Antibody Fv substitutions against Peptidase M15A

Target, Peptidase M15A: MRTLFRVALGCVLSLGLLSPAEAVEKKKRHFFMKHDTTVAYTLQRVSVKANCFPDELKAILAHIAKQTGKKPVVTSGHRPRSGRSQHSHCFAADIRVPGVSEKKIVAAARSAPGIGGIGRYCNGIVHVDIGPKRTWNYC

Starting heavy chain (HC) and light chain (LC) variable domains, each numbered sequentially: VH: QVQLVESGGGLVKPGGSLRLSCVSSGFDIDVYFISWVRQAPGGGLEWVANILVGFNLKYYVDSVKGRFTSSRDNTKNSLFLQLNSLRAEDTGIYYCTRLFFSPANWGQGTLVTVSS VL: DVVLTQSPLSLPVILGQPASISCRSSQSLQYSGGISFLNWFQQRPGQSPRRLIYKVSNRDSGVPERFSGSGSGTDFTLEISRVEAEDVGIYYCMQTMQKPYTFGQGTKVEIK

The predicted pose of the binder on its target:
Amino acid sequence: MRTLFRVALGCVLSLGLLSPAEAVEKKKRHFFMKHDTTVAYTLQRVSVKANCFPDELKAILAHIAKQTGKKPVVTSGHRPRSGRSQHSHCFAADIRVPGVSEKKIVAAARSAPGIGGIGRYCNGIVHVDIGPKRTWNYC
Amino acid sequence: QVQLVESGGGLVKPGGSLRLSCVSSGFDIDVYFISWVRQAPGGGLEWVANILVGFNLKYYVDSVKGRFTSSRDNTKNSLFLQLNSLRAEDTGIYYCTRLFFSPANWGQGTLVTVSS
Amino acid sequence: DVVLTQSPLSLPVILGQPASISCRSSQSLQYSGGISFLNWFQQRPGQSPRRLIYKVSNRDSGVPERFSGSGSGTDFTLEISRVEAEDVGIYYCMQTMQKPYTFGQGTKVEIK
């Protein structure tokens, strides 16, 4: 009887424990928020121009970060000499999300508030912008 | 339904402090920019702040930098705007808004009066 | 900072007639081929502001078709094709292209 009470108490205490999946998700969310105290994304290298990103574009990147569970890496931002591209206006980001497929990035982008163009390049990079709604595939 | 509700306004003397609250429902406040906009007596509108609190992105108009700060209310789907070192020119109705979404959402506003 | 100047500041209107409000920016809000982040808000008496138009010409969800926006560069216009009694209030333009975000001084619309 006394040994069964300890086993039963141990089982009751285990009801308060997070499952491995819940613990990973909680840790991932906590880690993401602490590491991203200043930005919703990272830059692939210091030469990537993102200082002029409008808050609308930052909100799209934050939404993708939430949907995929990882913050995007911006591989290209402002490109002043790119003609009619939304990159020329600082309205676009080319991104990858580590360990996340282009299809999943596109799905996250489609649900982002204020999303404009979405483009695939079939190299792990997805284009997102705040211009007119359109999609393309350069595969 | 999306709603935003401001609270915490009141009458304070110059140099005083207030803490405004913006409570949201119908969306996750951590992943949308919340803008603070104030309306002076006489009707003028001024953008005060953009806060993406889940990513600690906080932008303020120069006239309030160092005096106003923002934080997450961990007990609700809401954020605080701490107003310190208040001046007479800070008097107005303070709105929290979600401008970077369609449709945009506005709260009802909370009145801040700074008067000797 | 970008200064937005509205014209007129007071606009008496006749029910059923068109009305037009101008907003001029001190700086271009447009790069070559780009979109301008110029918005229009309505504030009815005793109410919070309500966005009517974003990105120059897009109506926000639930905004009646009688409201339209146009313009480019430094010159922007809000039009009401047929004024209704509920259109009374103050109208503001706002730019969200560069910080600090700025509003025009407002246009008060009244029924004549």

Every structure and effect described here comes from a computed prediction of the interface, not from measurement.

1. Q: HC Gly54, in CDR-H2, makes no consistent contact with the target. What does G54R do? A: It is computed to be strongly unfavorable, and the model cannot place the variant reliably. The loop may need glycine's small size or backbone freedom. The starting design remains the parent.

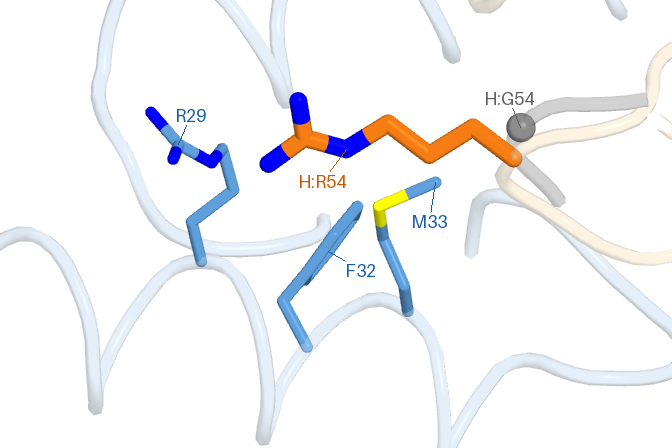
HC G54R is overlaid on the parent's pose near target Arg29, Phe32 and Met33, with the old side chain gray, the new one orange and target residues blue. Throughout, dashed lines are the polar contacts of just the one model drawn; the description keeps to bonds found in a majority of the models.

2. Q: LC Ile35, in CDR-L1, rests against target Gly131 and Pro132. How does I35L fare? A: The prediction is essentially unchanged, so the parent stays. In a shifted pose, leucine meets target Phe91 and Gly131. The two similarly sized hydrophobic side chains seem interchangeable here.

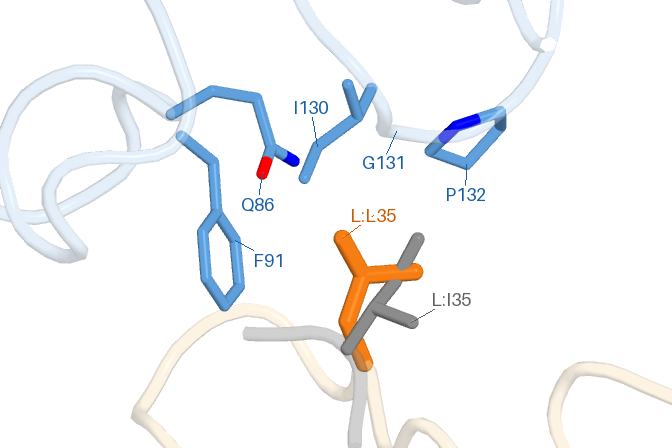
LC I35L is shown with target Phe91, Gly131 and Pro132.

3. Q: HC Asp28 forms a salt bridge with target Lys66, and LC Tyr101 hydrogen-bonds to target Asp55. What follows from HC D28T with LC Y101R? A: The pair is expected to hurt and is dropped. No dependable pose emerges. Threonine gives up the charge pairing, and flexible arginine may not reproduce tyrosine's bond, but either substitution could be responsible.

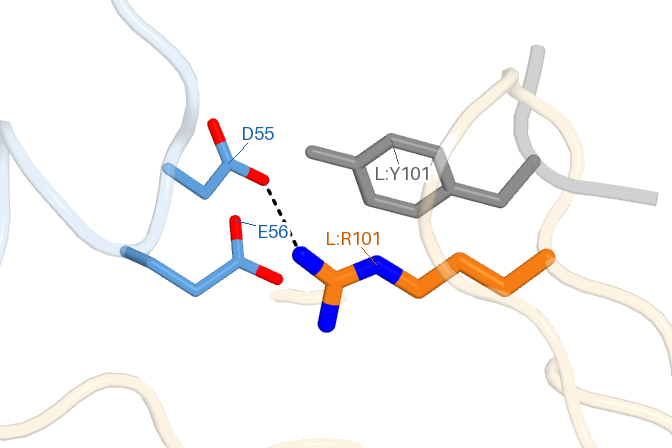
LC Y101R is shown with target Asp55 and Glu56.

4. Q: LC Gly33 grazes target His89, while LC Lys55 hydrogen-bonds to the backbone of target Ile130. What happens with LC G33S and K55I together? A: The result is a large predicted loss, with the docking left uncertain, and neither is kept. Isoleucine's side chain cannot donate that hydrogen bond, and serine may constrain CDR-L1. This round cannot separate the effects.

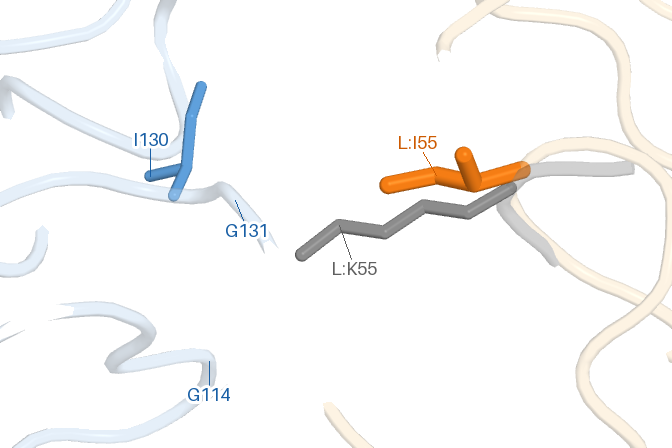
LC K55I is overlaid on the parent's pose near target Gly114, Ile130 and Gly131.

5. Q: HC Gly54 has no regular partner on the target. How does G54S compare with the parent? A: It is expected to hurt badly, and the complex is not modelled with confidence. Since both small serine and large arginine fare poorly, the loop probably needs a glycine conformation or has no room for a side chain. Glycine stays.

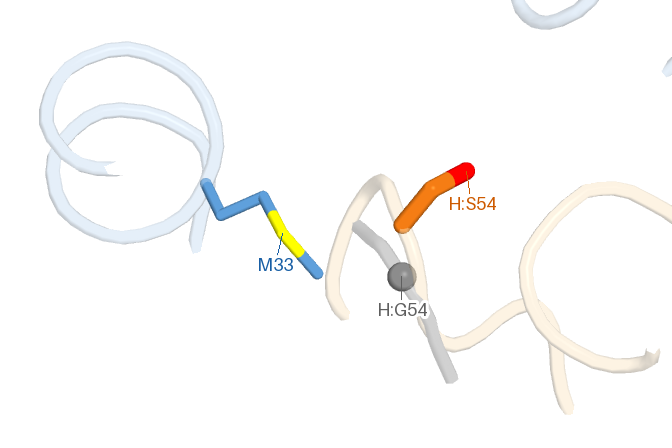
HC G54S is overlaid on the parent's pose near target Met33.

6. Q: HC Phe100, in CDR-H3, lies against target Asp55 and Glu56. What is the effect of F100K? A: It is computed to be highly unfavorable, yields no trustworthy pose and is discarded. A positive charge might seem suited to acidic neighbors, so the parent's contacts do not explain this result.

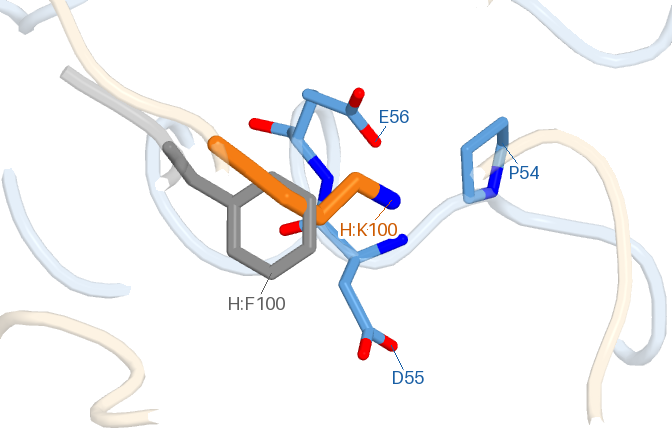
HC F100K is overlaid on the parent's pose near target Pro54, Asp55 and Glu56.

7. Q: LC Ser32 makes a backbone hydrogen bond with target His89. Does S32A change anything? A: It is computed to be about neutral, and the parent is retained. Alanine keeps the same backbone bond, suggesting that the serine hydroxyl contributes little.

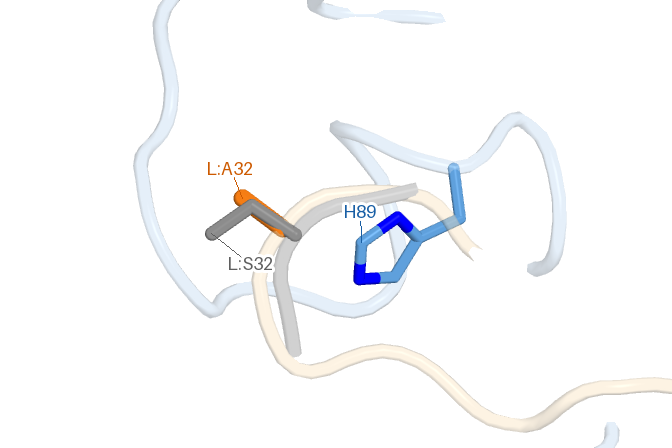
LC S32A is shown with target His89.

8. Q: HC Asp30 has no lasting target contact, and HC Asn56 only brushes target Asp36 and Thr37. What do HC D30Y and N56F do together? A: They bring a predicted loss and are not carried forward. The model finds no convincing arrangement. Aromatic bulk at these polar edge positions may disturb the loops, though neither substitution is tested alone.

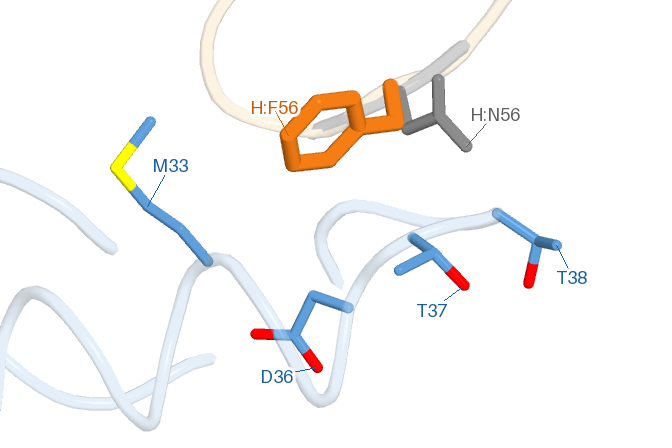
HC N56F is overlaid on the parent's pose near target Met33, Asp36, Thr37 and Thr38.

9. Q: HC Phe100 still sits against target Asp55 and Glu56. What about F100E? A: Little change is predicted, so phenylalanine stays. The pose moves, glutamate contacts target Pro113, and HC Tyr32 gains a hydrogen bond to target His63. That rearrangement may offset the lost ring contacts. With glutamate tolerated and lysine not, simple charge matching is a poor guide here.

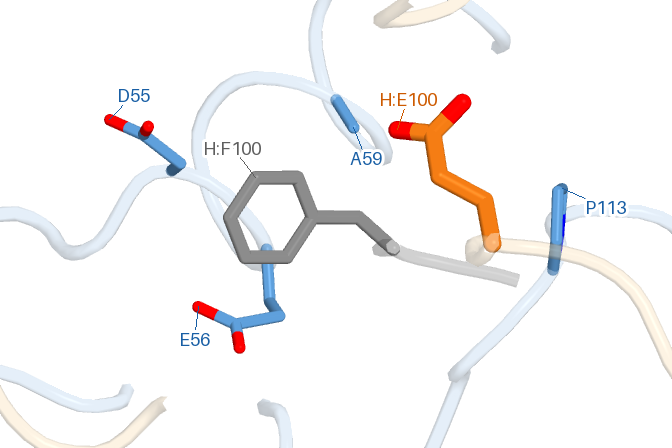
HC F100E is shown with target Asp55, Glu56, Ala59 and Pro113.

10. Q: HC Phe55, in CDR-H2, nestles against target Ala40, Ala62 and Ala65. How does F55Y fare? A: It is a predicted gain and becomes the parent. In a new pose, tyrosine lies along target Ala62, His63 and Lys66. HC Leu52 reaches target Ala59, LC Tyr31 meets target Cys52, and HC Tyr59 switches its hydrogen bond from target Lys58 to the Thr38 backbone. HC Asp28 and Val31 lose their contacts with target Lys66. A ring with a polar tip plausibly suits this helix, where alanines border polar residues.

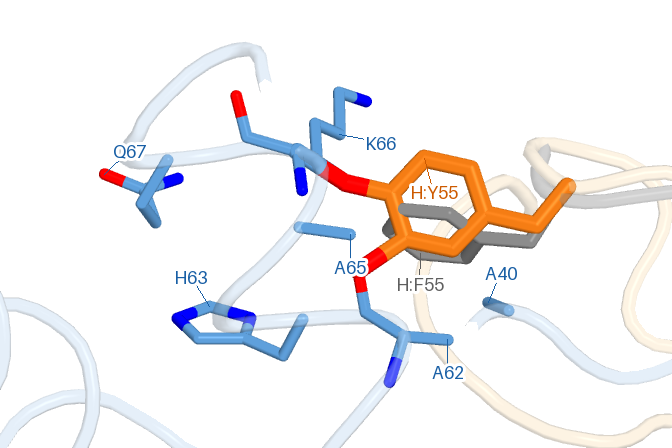
HC F55Y is shown with target Ala62, His63, Ala65 and Lys66, with the old binder overlaid on the new pose.

11. Q: HC Phe101, in CDR-H3, now only skims target Pro113. What does F101P do? A: It is expected to help and is carried forward. Proline contacts target Gly114, and HC Phe100 gains contact with target Asp55. A smaller residue may let CDR-H3 sit closer to this target loop.

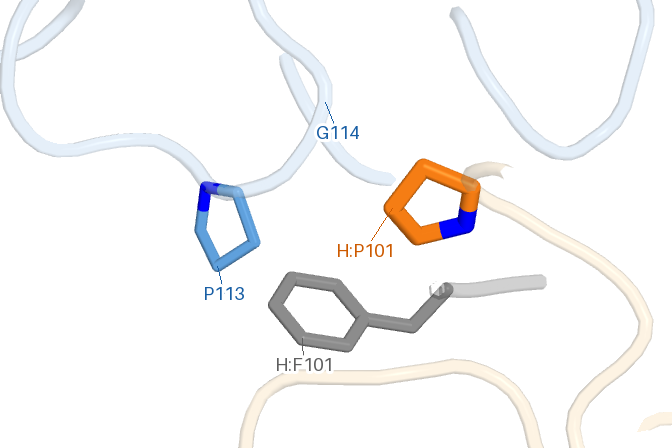
HC F101P is shown with target Pro113 and Gly114.

12. Q: HC Val31 lightly touches target Pro113, and HC Pro101 rests on target Gly114. What comes of HC V31T with P101N? A: The combination is computed to be strongly unfavorable, leaving the parent in place. The pose shifts, bringing threonine to target Lys66 and asparagine to target Pro113. HC Tyr55 trades target Lys66 for Val39, while LC Tyr31 trades target Cys52 and Cys90 for Phe91. LC Ile35 gains target Gly131. The repositioning may be costly, but it cannot be assigned to one substitution.

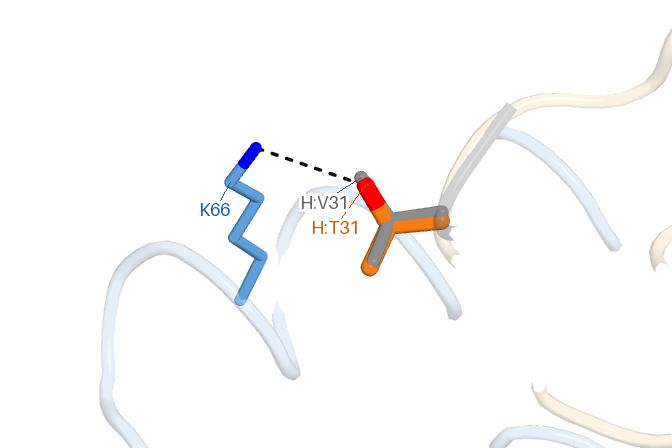
HC V31T is shown with target Lys66, with the old binder overlaid on the new pose.

13. Q: HC Val31 has slight contact with target Pro113, and HC Leu52 leans on target Ala59. What happens with HC V31T and L52F? A: Together they are computed to be favorable, giving a new parent. Threonine settles against target Pro113, and phenylalanine covers target Ala59 and Ala62. HC Tyr55 leaves target Ala62 and gains Lys71, HC Phe33 meets target Lys58, and LC Lys55 forms a salt bridge with target Glu56. LC Gly33 loses a backbone bond to target His89. Small alanines plausibly leave room for a ring, although the credit belongs to the pair.

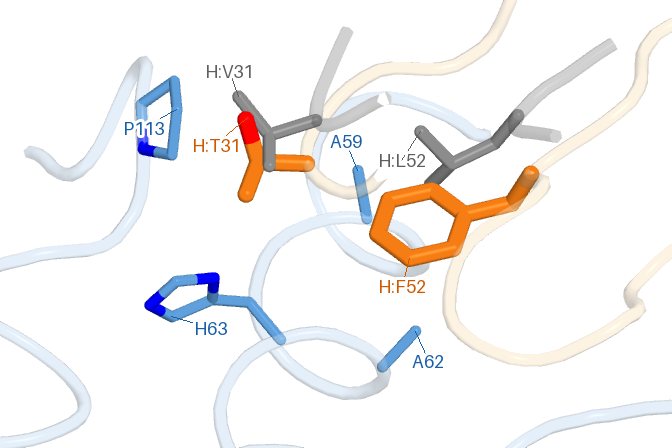
HC L52F and V31T are shown with target Ala59, Ala62, His63 and Pro113.

14. Q: LC Lys99, in CDR-L3, touches and forms a salt bridge with target Asp55, but also lies near the like-charged target Lys58. What does K99M do? A: A large loss is predicted, without a reliable pose, and lysine stays. In this parent, the salt bridge may be worth more than relief from the repulsion.

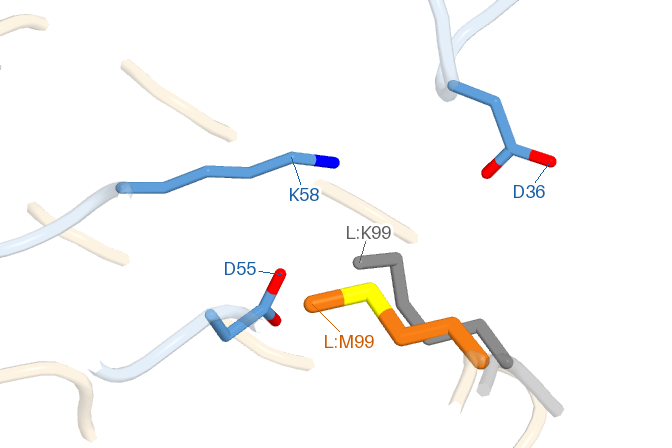
LC K99M is overlaid on the parent's pose near target Asp36, Asp55 and Lys58.

15. Q: HC Pro101 contacts target Pro113 and Gly114, and LC Lys99 pairs with target Asp55. How do HC P101N and LC K99M fare together? A: They are expected to help, and both enter the parent. The pose changes, with asparagine against target Pro113 and methionine just grazing target Asp55. HC Thr31 gains a backbone hydrogen bond with target His63 and contact with Lys66, and HC Tyr32 also meets His63. HC Phe33 leaves target Asp55 and Lys58, and HC Asn50 loses its bond to Asp55. Since K99M alone is unfavorable in the same parent, asparagine appears to permit a pose less dependent on the salt bridge. Its showing in round 12 suggests that it, too, depends on context.

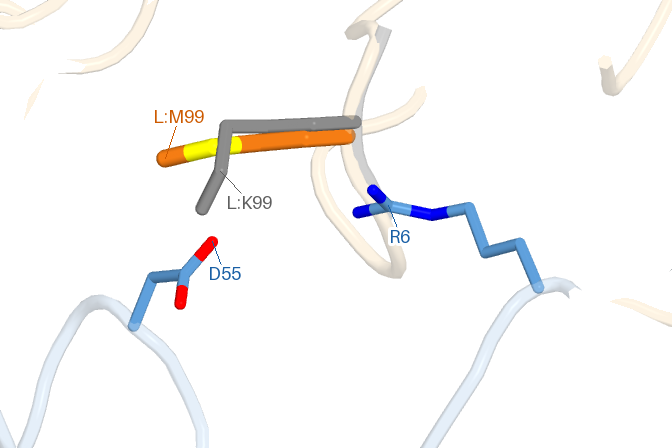
LC K99M is shown with target Arg6 and Asp55, with the old binder overlaid on the new pose.

16. Q: HC Phe33 sits against target Ala59, and LC Met99 makes marginal contact with target Asp55. What results from HC F33Y with LC M99F? A: The pair is expected to hurt considerably and is dropped. Its placement on the target is uncertain. The added hydroxyl or the rigid new ring could crowd the target helix, but their effects are not separated.

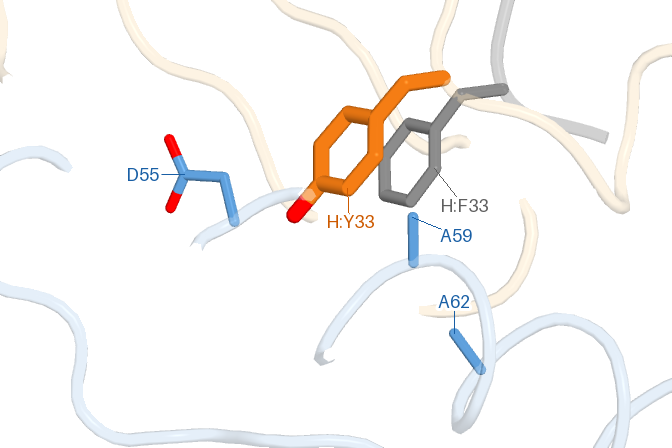
HC F33Y is shown with target Asp55, Ala59 and Ala62.

The best design comes from round 15. It carries HC V31T, L52F, F55Y and F101N with LC K99M, and shows a large predicted gain over the start, with a confidently modelled interface.

Final design: VH: QVQLVESGGGLVKPGGSLRLSCVSSGFDIDTYFISWVRQAPGGGLEWVANIFVGYNLKYYVDSVKGRFTSSRDNTKNSLFLQLNSLRAEDTGIYYCTRLFNSPANWGQGTLVTVSS VL: DVVLTQSPLSLPVILGQPASISCRSSQSLQYSGGISFLNWFQQRPGQSPRRLIYKVSNRDSGVPERFSGSGSGTDFTLEISRVEAEDVGIYYCMQTMQMPYTFGQGTKVEIK

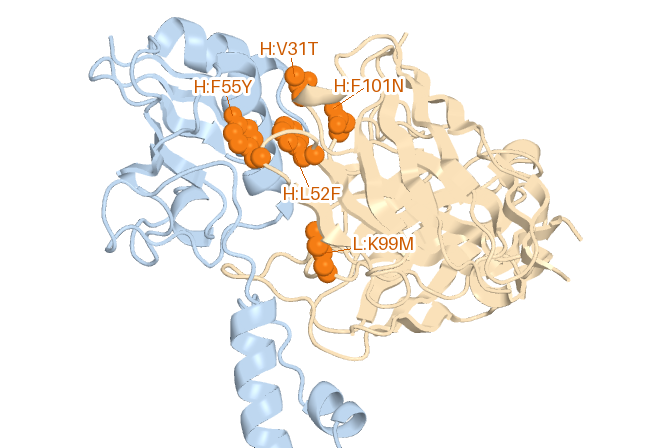
The final complex shows the target in pale blue, the binder in pale orange and the side chains that differ from the start as orange spheres.

For this target, the predictions favor aromatic side chains along the helix from Asp55 to Lys66. HC Phe33 and Phe100 cover target Ala59, HC Phe52 covers Ala62 and Lys66, and HC Tyr55 lies against Ala65 and hydrogen-bonds to its backbone. HC Thr31 and Tyr32 engage target His63, while LC Tyr101 bonds to target Asp55.

The surrounding target loops take hydrophobic contact and backbone hydrogen bonds. LC Tyr31, Phe37 and an aliphatic residue at LC position 35 gather around target Phe91. HC Tyr59, LC Tyr31 and LC Lys55 bond to the backbones of target Thr38, Cys52 and Ile130, respectively. Beside target Pro113, the predictions favor a compact residue at HC position 101: proline with LC Lys99, or asparagine with LC Met99.

They argue against replacing HC Gly54, placing lysine at HC position 100, or using LC Met99 without HC Asn101. Extra bulk at HC positions 30 and 56, or at HC 33 and LC 99, is also disfavored, as are the substitutions of LC Lys55 and Tyr101, though all of that evidence comes from paired changes.